The target is Protein C2-DOMAIN ABA-RELATED 3, from Arabidopsis thaliana.

Target sequence: MSLMDNLLGILRVRVQRGVNLAVRDVSSSDPYVVLKLGRQKLKTKVVKQNVNPQWQEDLSFTVTDPNLPLTLIVYDHDFFSKDDKMGDAEIDLKPYIEALRMELSGLPDGTIISTIGPSRGNCLAEESYIRWINDRIVQHICLRLRNVERGEVEIELQWIDLPGSKGL

Starting nanobody, numbered sequentially along its chain: EVQLVESGGGLVQPGRSLTLSCAASGFLTDNDFMGWYRQAPGKQRELVAAILNQHPLAADSVKGRFTISRDNAKNSIYLQMNSLRPEDTALYYCARVDLSDIPGPKVVWGQGTQVTVSS

Predicted starting complex, target first:
């Protein structure tokens, strides 16, 4: 298997914010997000003492297999013990990659390309829109965290083409 | 604007090794996509190795023989080329894609360094 020969492009994930995250320290939490795509693992900075953190941090991944899910885990950072999990989610990248493969052009800004609704098979807290914004395809996602009593995380997907790669 | 300067190319015998260096005029971070491309006479420029967030990639044609690495303290990336073959003969370019740019990142290219492997 050639990772380079299968390189589709770069997925940029903007980890925007957490909403009403669970408390794991006495009165609050020190949350950070870990994203995984295949063997790639990236994490945000820690936001101290805040269950509504505003990470606003971009994490970028090479994409070679469009069928791999993007996984997300929220942790509470603790100096003196193992970090506690504050929930997790899984993101199916296929709808976004399918939209990219449509070879769209010239659409009005804000045009909705596709809508994915919440279901028992996904982690969406609300409808997710794939939109044409500034000549780019962007997906806005609000995730309801699993394995935790509460919490949502908002992210945004963007795509970067690379010269010399196979492409989509 | 970051500028890239490659060095380390030359004429070598098959089976030998070379290390290419790419020095950047500005700061590099792990969030920069850095790549080594090559172009043989009459062929299109191809990406042979890349690194993003300490995660390296290599083309099948060079897998196991070429290794990319990054030293952010020296603002440099390297390409270790082992077991060189005549088909590796090409002009080798360093490239940078700043993934923080929106809507589309600008690719910065070096001027290239020639690698010639005599058969």
């Amino acid at each position: 298997m050639s990772l380079m020969d299968n390189l589709l492009g770069i997925l940029r994930v903007r980890v925007q914010r957490g909403v009403n995250l669970a408390v794991r320290d006495v009165s609050s939490s020190d949350p950070y997000v870990v994203l995984k795509l295949g063997r790639q693992k990236l994490k945000t900075k820690v936001v101290k003492q805040n269950v509504n953190p505003q990470w606003q941090e971009d994490l970028s991944f090479t994409v070679t297999d469009p069928n791999l899910p993007l996984t997300l885990i929220v942790y509470d950072h603790d100096f003196f013990s193992k970090d506690d999990k504050m929930g997790d989610a899984e993101i199916d990248l296929k709808p976004y990659i399918e939209a990219l493969r449509m070879e769209l052009s010239g659409l009005p800004d804000g045009t909705i390309i596709s809508t994915i609704g919440p279901s028992r098979g996904n982690c969406l807290a609300e409808e997710s829109y794939i939109r044409w914004i500034n000549d780019r395809i962007v997906q806005h996602i609000c995730l309801r965290l699993r394995n935790v009593e509460r919490g949502e995380v908002e992210i945004e997907l963007q795509w970067i083409d690379l010269p010399g790669s196979k492409g989509l | 604007e970051v500028q890239l300067v490659e060095s380390g190319g030359g004429l070598v015998q098959p089976g030998r090794s070379l290390t290419l260096s790419c020095a950047a005029s500005g700061f590099l971070t792990d969030n920069d996509f850095m790549g080594w491309y090559r172009q043989a006479p009459g062929k299109q420029r191809e990406l042979v190795a890349a690194i993003l967030n300490q995660h390296p990639l290599a083309a099948d044609s060079v897998k196991g023989r070429f290794t990319i690495s990054r030293d952010n303290a020296k603002n440099s990336i390297y390409l270790q080329m082992n077991s060189l073959r005549p088909e590796d003969t090409a002009l080798y370019y360093c490239a940078r894609v700043d993934l923080s740019d929106i809507p589309g990142p600008k690719v910065v290219w070096g001027q290239g360094t020639q690698v010639t492997v005599s058969s």

Every structure here is a computer model, and every binding outcome is a prediction rather than a measurement.

## Mutant 1

Q: Would L52S/S100W/I102D be a step backward for this binder?

A: Yes, predicted binding worsens sharply, so the starting design remains the current lead. Binder Leu52, in CDR2, nestles against target Ile10, Ser60, Phe61 and Thr62, whereas the mutant cannot be placed reliably on the target. A small, polar serine probably covers this partly greasy patch poorly, though the two CDR3 mutations may share the blame.

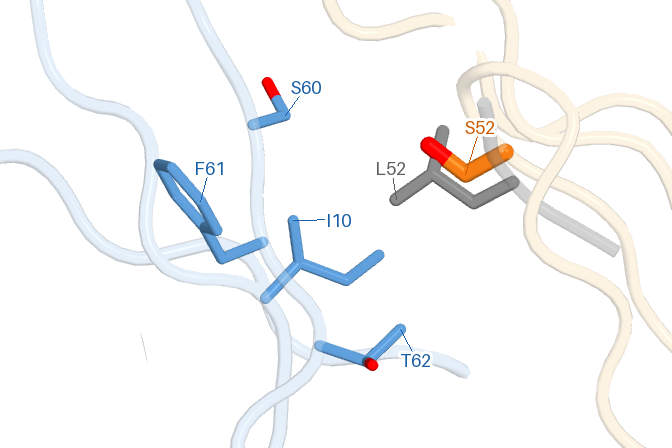
L52S, with the old side chain in gray, the new one in orange, and target Ile10, Ser60, Phe61 and Thr62 in blue. Dashes in these pictures mark polar contacts in a single prediction; some don't hold up in repeat predictions, and the text doesn't count them.

## Mutant 2

Q: Is Q54D/H55N/L99V/P103D tolerated without loss of affinity?

A: Yes, predicted affinity is about unchanged, and the lead stays. Binder Val99 keeps leucine's contacts with target Ile10 and Ile160 but loses a backbone hydrogen bond to target Arg12. Binder Asp103 forms a salt bridge with target Arg136, replacing proline's packing and backbone hydrogen bond. These trades may cancel out.

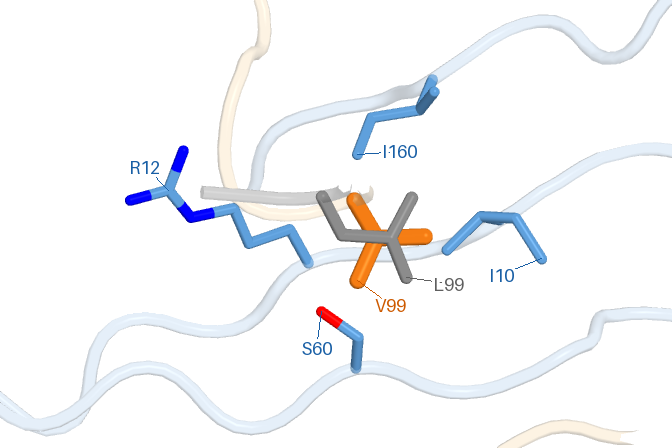
L99V beside target Ile10, Arg12 and Ile160.

## Mutant 3

Q: Is L57H/A58Y/V97I/P105L likely to make the binder stickier toward the target?

A: Yes, it is predicted to be slightly stickier and becomes the current lead. Binder His57 gives up leucine's packing against target Met4 and Leu7, but its polar ring hydrogen-bonds to target Thr62. That bond may help, though it is not tested alone. Binder Leu105 inherits proline's contact with target Ile160, while Tyr58 and Ile97 only graze the target.

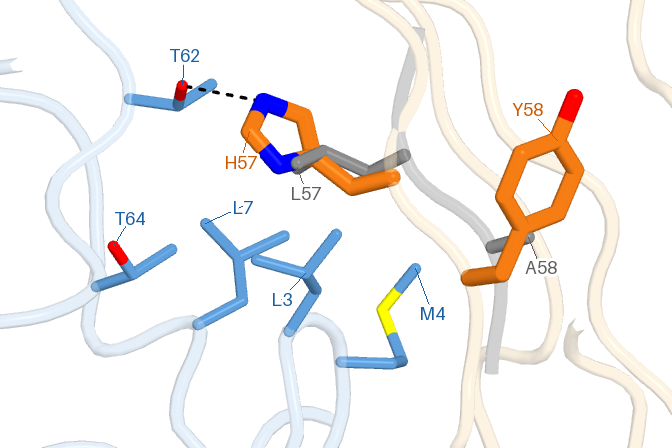
L57H/A58Y near target Leu3, Met4, Leu7 and Thr62.

## Mutant 4

Q: Would P56K/L99V/G104N/V107T set the binder back?

A: No, it is a predicted step forward, and all four mutations join the lead. Binder Val99 still meets target Ile10 and Ile160, and binder Thr107 still meets target Pro163. Lys56 and Asn104 find no lasting partner on the target. The gain may come from CDR3 settling differently: binder Ser100 adds a backbone hydrogen bond to target Arg12, and binder Ile102 reaches target Gln158.

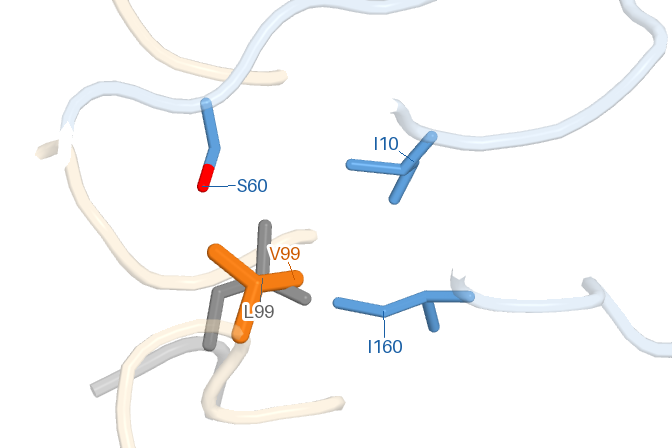
L99V with target Ile10, Ser60 and Ile160.

## Mutant 5

Q: Can the binder take N31S/H57Q/I97M/V99L without losing affinity?

A: No, predicted affinity falls, and the mutant is dropped. In the current lead, His57 lies against target Met4, Leu7 and Thr62 and hydrogen-bonds to the last. The flexible Gln57 only brushes them, a plausible cause of the loss. Binder Met97 stays loosely engaged, Leu99 packs as valine did, and the recently gained Ser100 and Ile102 contacts disappear.

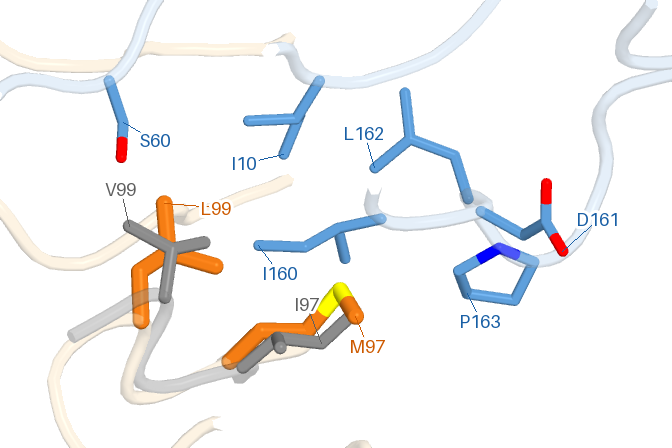
V99L/I97M near target Ile10, Ile160, Leu162 and Pro163.

## Mutant 6

Q: Is Q54D/H55N/H57L/V99L likely to tighten the binder's grip?

A: No, the modelled grip is much the same, so the lead holds. Binder Leu57 loses the hydrogen bond to target Thr62 but extends its packing to target Leu3, while binder Asn55 now bonds to that threonine. The backbone bond to target Arg12 passes from binder Ser100 to Leu99. The contacts seem mostly to be redistributed.

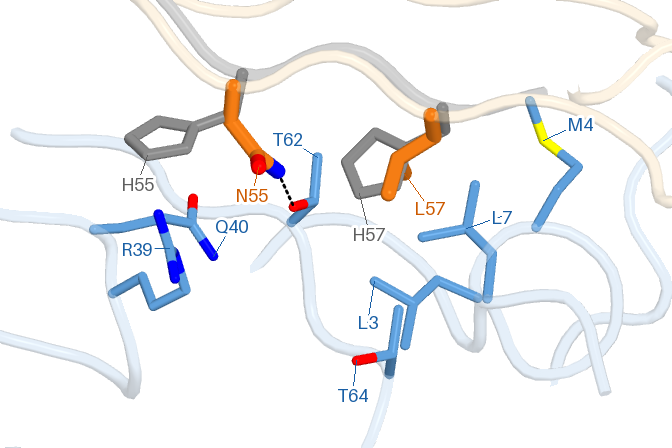
H57L/H55N beside target Leu3, Met4, Leu7, Gln40 and Thr62.

## Mutant 7

Q: Would N53V/H55S/H57L/L105W be a step backward?

A: Yes, computed binding is far worse, and nothing is kept. Binder Val53 still touches target Leu42 but lacks asparagine's hydrogen bond to the backbone of target Ser60. Binder Trp105 spreads across target Arg136, Ile160 and Asp161, yet binder Val99 loses target Ile10 and CDR3 sheds backbone hydrogen bonds. Either the branched valine or the bulky tryptophan could be disturbing the fit.

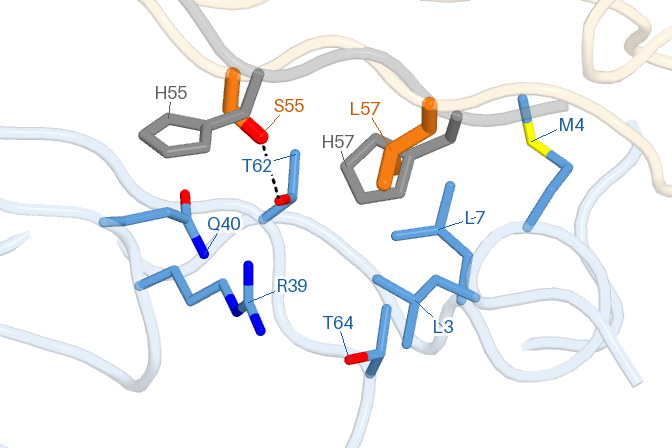
H57L/H55S with target Leu3, Met4, Leu7, Gln40 and Thr62.

## Mutant 8

Q: Is N53M/H55N/Y58M/A59K tolerated without loss of affinity?

A: Yes, expected affinity hardly moves, and the lead is unchanged. Binder Met53 keeps target Leu42 and also forfeits the bond to target Ser60, so losing that bond cannot alone explain mutant 7. Flexible methionine may fit where valine does not. New hydrogen bonds, including one from binder Asn55 to target Gln40, may also compensate.

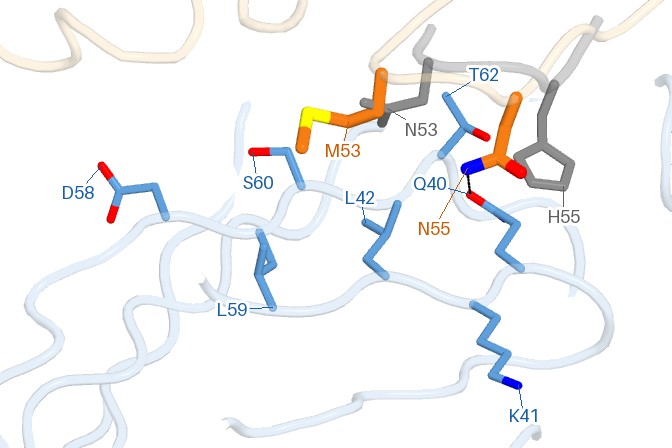
N53M/H55N near target Gln40, Leu42 and Ser60.

## Mutant 9

Q: Is H55N/K56P/H57N likely to make the binder stickier?

A: No, binding is predicted to stay about level, and the lead stands. Binder Asn57 packs less widely than histidine but still touches target Leu7 and hydrogen-bonds to target Thr62, which may be enough. Binder Asn55 remains against target Gln40, and position 56 has no stable contact either way.

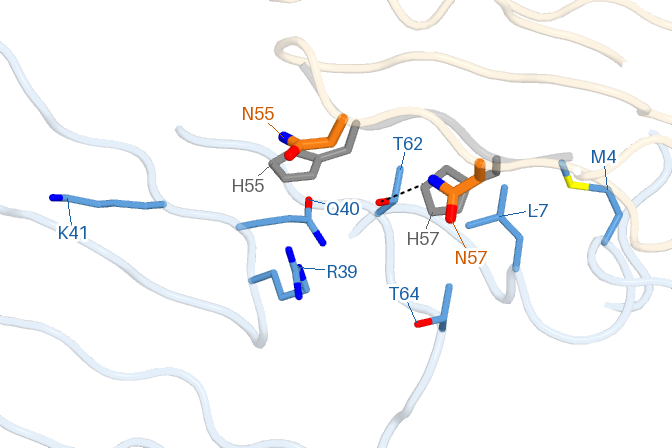
H57N/H55N beside target Leu7, Gln40 and Thr62.

## Mutant 10

Q: Would N31S/H55N/D98R cost the binder ground?

A: No, predicted binding improves, making this the current lead. The contacts do not explain why. Binder Asn55 meets target Gln40 as histidine did, neither Ser31 nor Arg98 holds on to the target, and CDR3 even loses backbone hydrogen bonds. Reversing the charge at position 98 might alter loop shape or longer-range electrostatics, but that is conjecture.

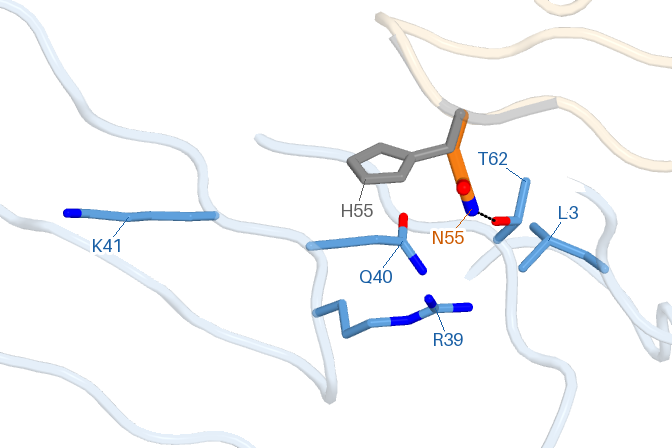
H55N with target Arg39, Gln40, Lys41 and Thr62.

## Mutant 11

Q: Does affinity survive F33Y/N55T/V99I/P103K?

A: Yes, computed affinity is about the same, and the lead stays put. Binder Tyr33 keeps an aromatic ring against target Ile10 and Leu162, binder Thr55 still meets target Gln40, and binder Ile99 covers target Ile10 and Ile160. Similar chemistry appears to do similar work. Binder Lys103 has no steady partner, but the proline it replaces was only lightly engaged.

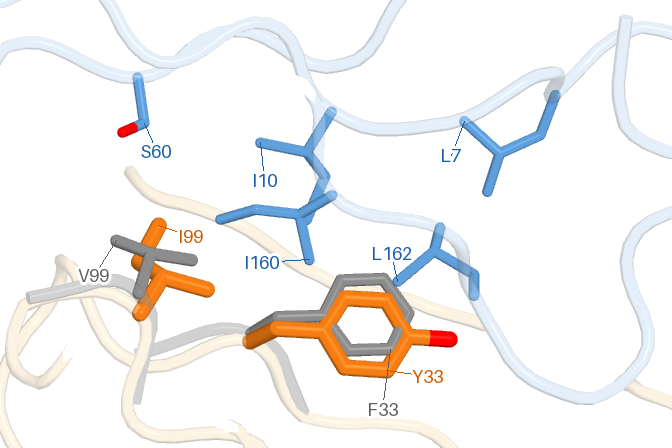
V99I/F33Y near target Ile10, Ile160 and Leu162.

## Mutant 12

Q: Is Q54T/I97R/V99L/P103D likely to make the binder cling more tightly?

A: No, it is predicted to be less sticky and is set aside. Binder Arg97 hydrogen-bonds to the backbone of target Asp161 and presses on target Pro163, while binder Thr107 and Trp109 lose that proline. The long, charged arginine may be displacing more useful packing, though the other mutations could contribute.

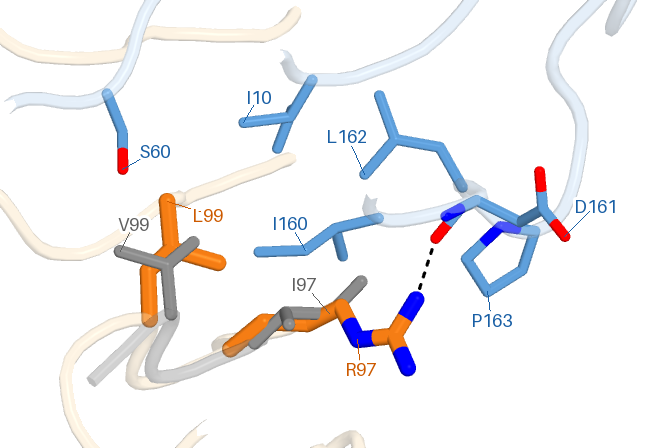
V99L/I97R beside target Ile10, Ile160, Asp161 and Pro163.

## Mutant 13

Q: Would L28I/K56P/H57E/R98D be a step backward?

A: Yes, modelled binding worsens slightly, so the lead is retained. Binder Glu57 loses histidine's hydrogen bond to target Thr62 and only skims the surrounding patch, where a charged carboxylate is probably a poor match. Binder Val99 also slips off target Ile10. The other mutated positions make no stable contacts, although removing Arg98 could matter indirectly.

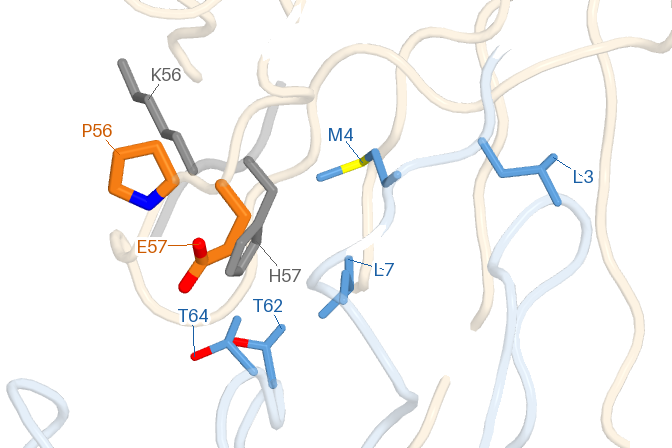
H57E/K56P with target Met4, Leu7, Thr62 and Thr64.

## Mutant 14

Q: Is M34V/H57Q/R98D/P103D tolerated without loss of affinity?

A: No, predicted affinity is lower, and none of it carries forward. Binder Gln57 again fails to hold target Leu7 and Thr62, and a salt bridge from binder Asp103 to target Arg136 does not rescue the mutant. Mutant 5 also points to glutamine as a suspect, but Arg98 is gone here too.

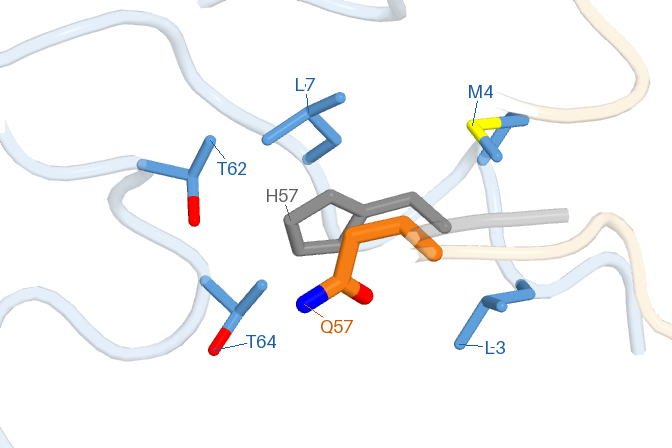
H57Q near target Met4, Leu7, Thr62 and Thr64.

## Mutant 15

Q: Is A50Y/N53I/P103W likely to make the binder stickier?

A: No, it is predicted to be far less sticky and is discarded. Binder Tyr50 reaches target Leu3, Leu7 and Thr62, and binder Trp103 lies on target Ile133, Asn134 and Arg136. However, the binder shifts, and its Tyr37, Leu52 and His57 all lose packing. The large rings may be prying it out of place. Binder Ile53, branched like the earlier valine and lacking the bond to target Ser60, is another suspect.

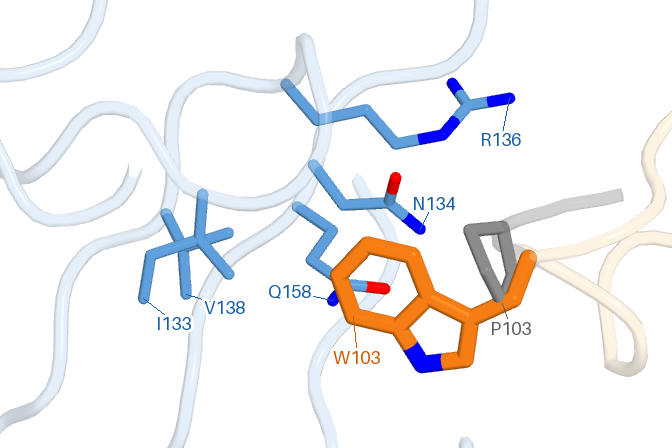
P103W beside target Ile133, Asn134 and Arg136.

## What this target wants

The best design is mutant 10, which also carries the mutations from mutants 3 and 4. It is predicted to bind far better than the start, with a confidently modelled interface.

Final sequence: EVQLVESGGGLVQPGRSLTLSCAASGFLTDSDFMGWYRQAPGKQRELVAAILNQNKHYADSVKGRFTISRDNAKNSIYLQMNSLRPEDTALYYCARIRVSDIPNLKTVWGQGTQVTVSS

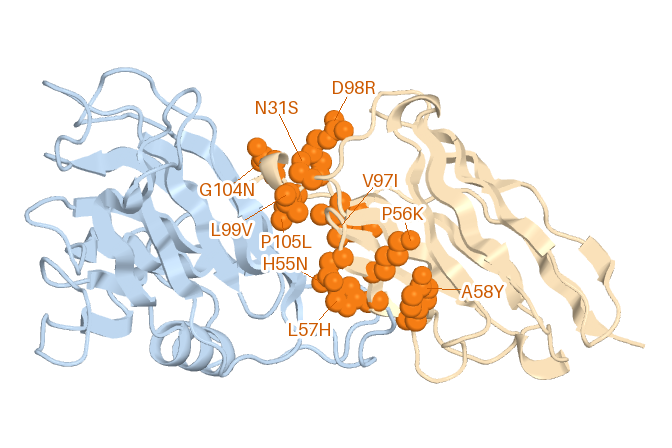
The whole final complex, with the target in pale blue, the binder in pale orange, and side chains that differ from the start as orange spheres.

The predictions favor hydrophobic cover for target Ile10 and its neighbors: leucine at binder position 52, an aromatic ring at 33, and valine, leucine or isoleucine at 99. Binder Ile102 and Leu105 extend that cover over target Ile160, while binder Tyr37, Thr107 and Trp109 surround target Pro163.

In CDR2, they favor a residue at 57 that holds target Leu7 and Thr62. Histidine does so, and leucine and asparagine are tolerated. Binder Asn53 bonds to the backbone of target Ser60, though methionine is tolerated there. Binder position 55 accepts histidine, asparagine or threonine against target Gln40. Binder Arg98 is worth keeping, although its role is unexplained.

The predictions lean against binders with serine at 52, valine or isoleucine at 53, glutamine or glutamate at 57, arginine at 97, or large new rings at 50, 100, 103 or 105. Each was tried only alongside other mutations, so these warnings are inferences. New contacts appear to be of little use when they come at the cost of the central packing.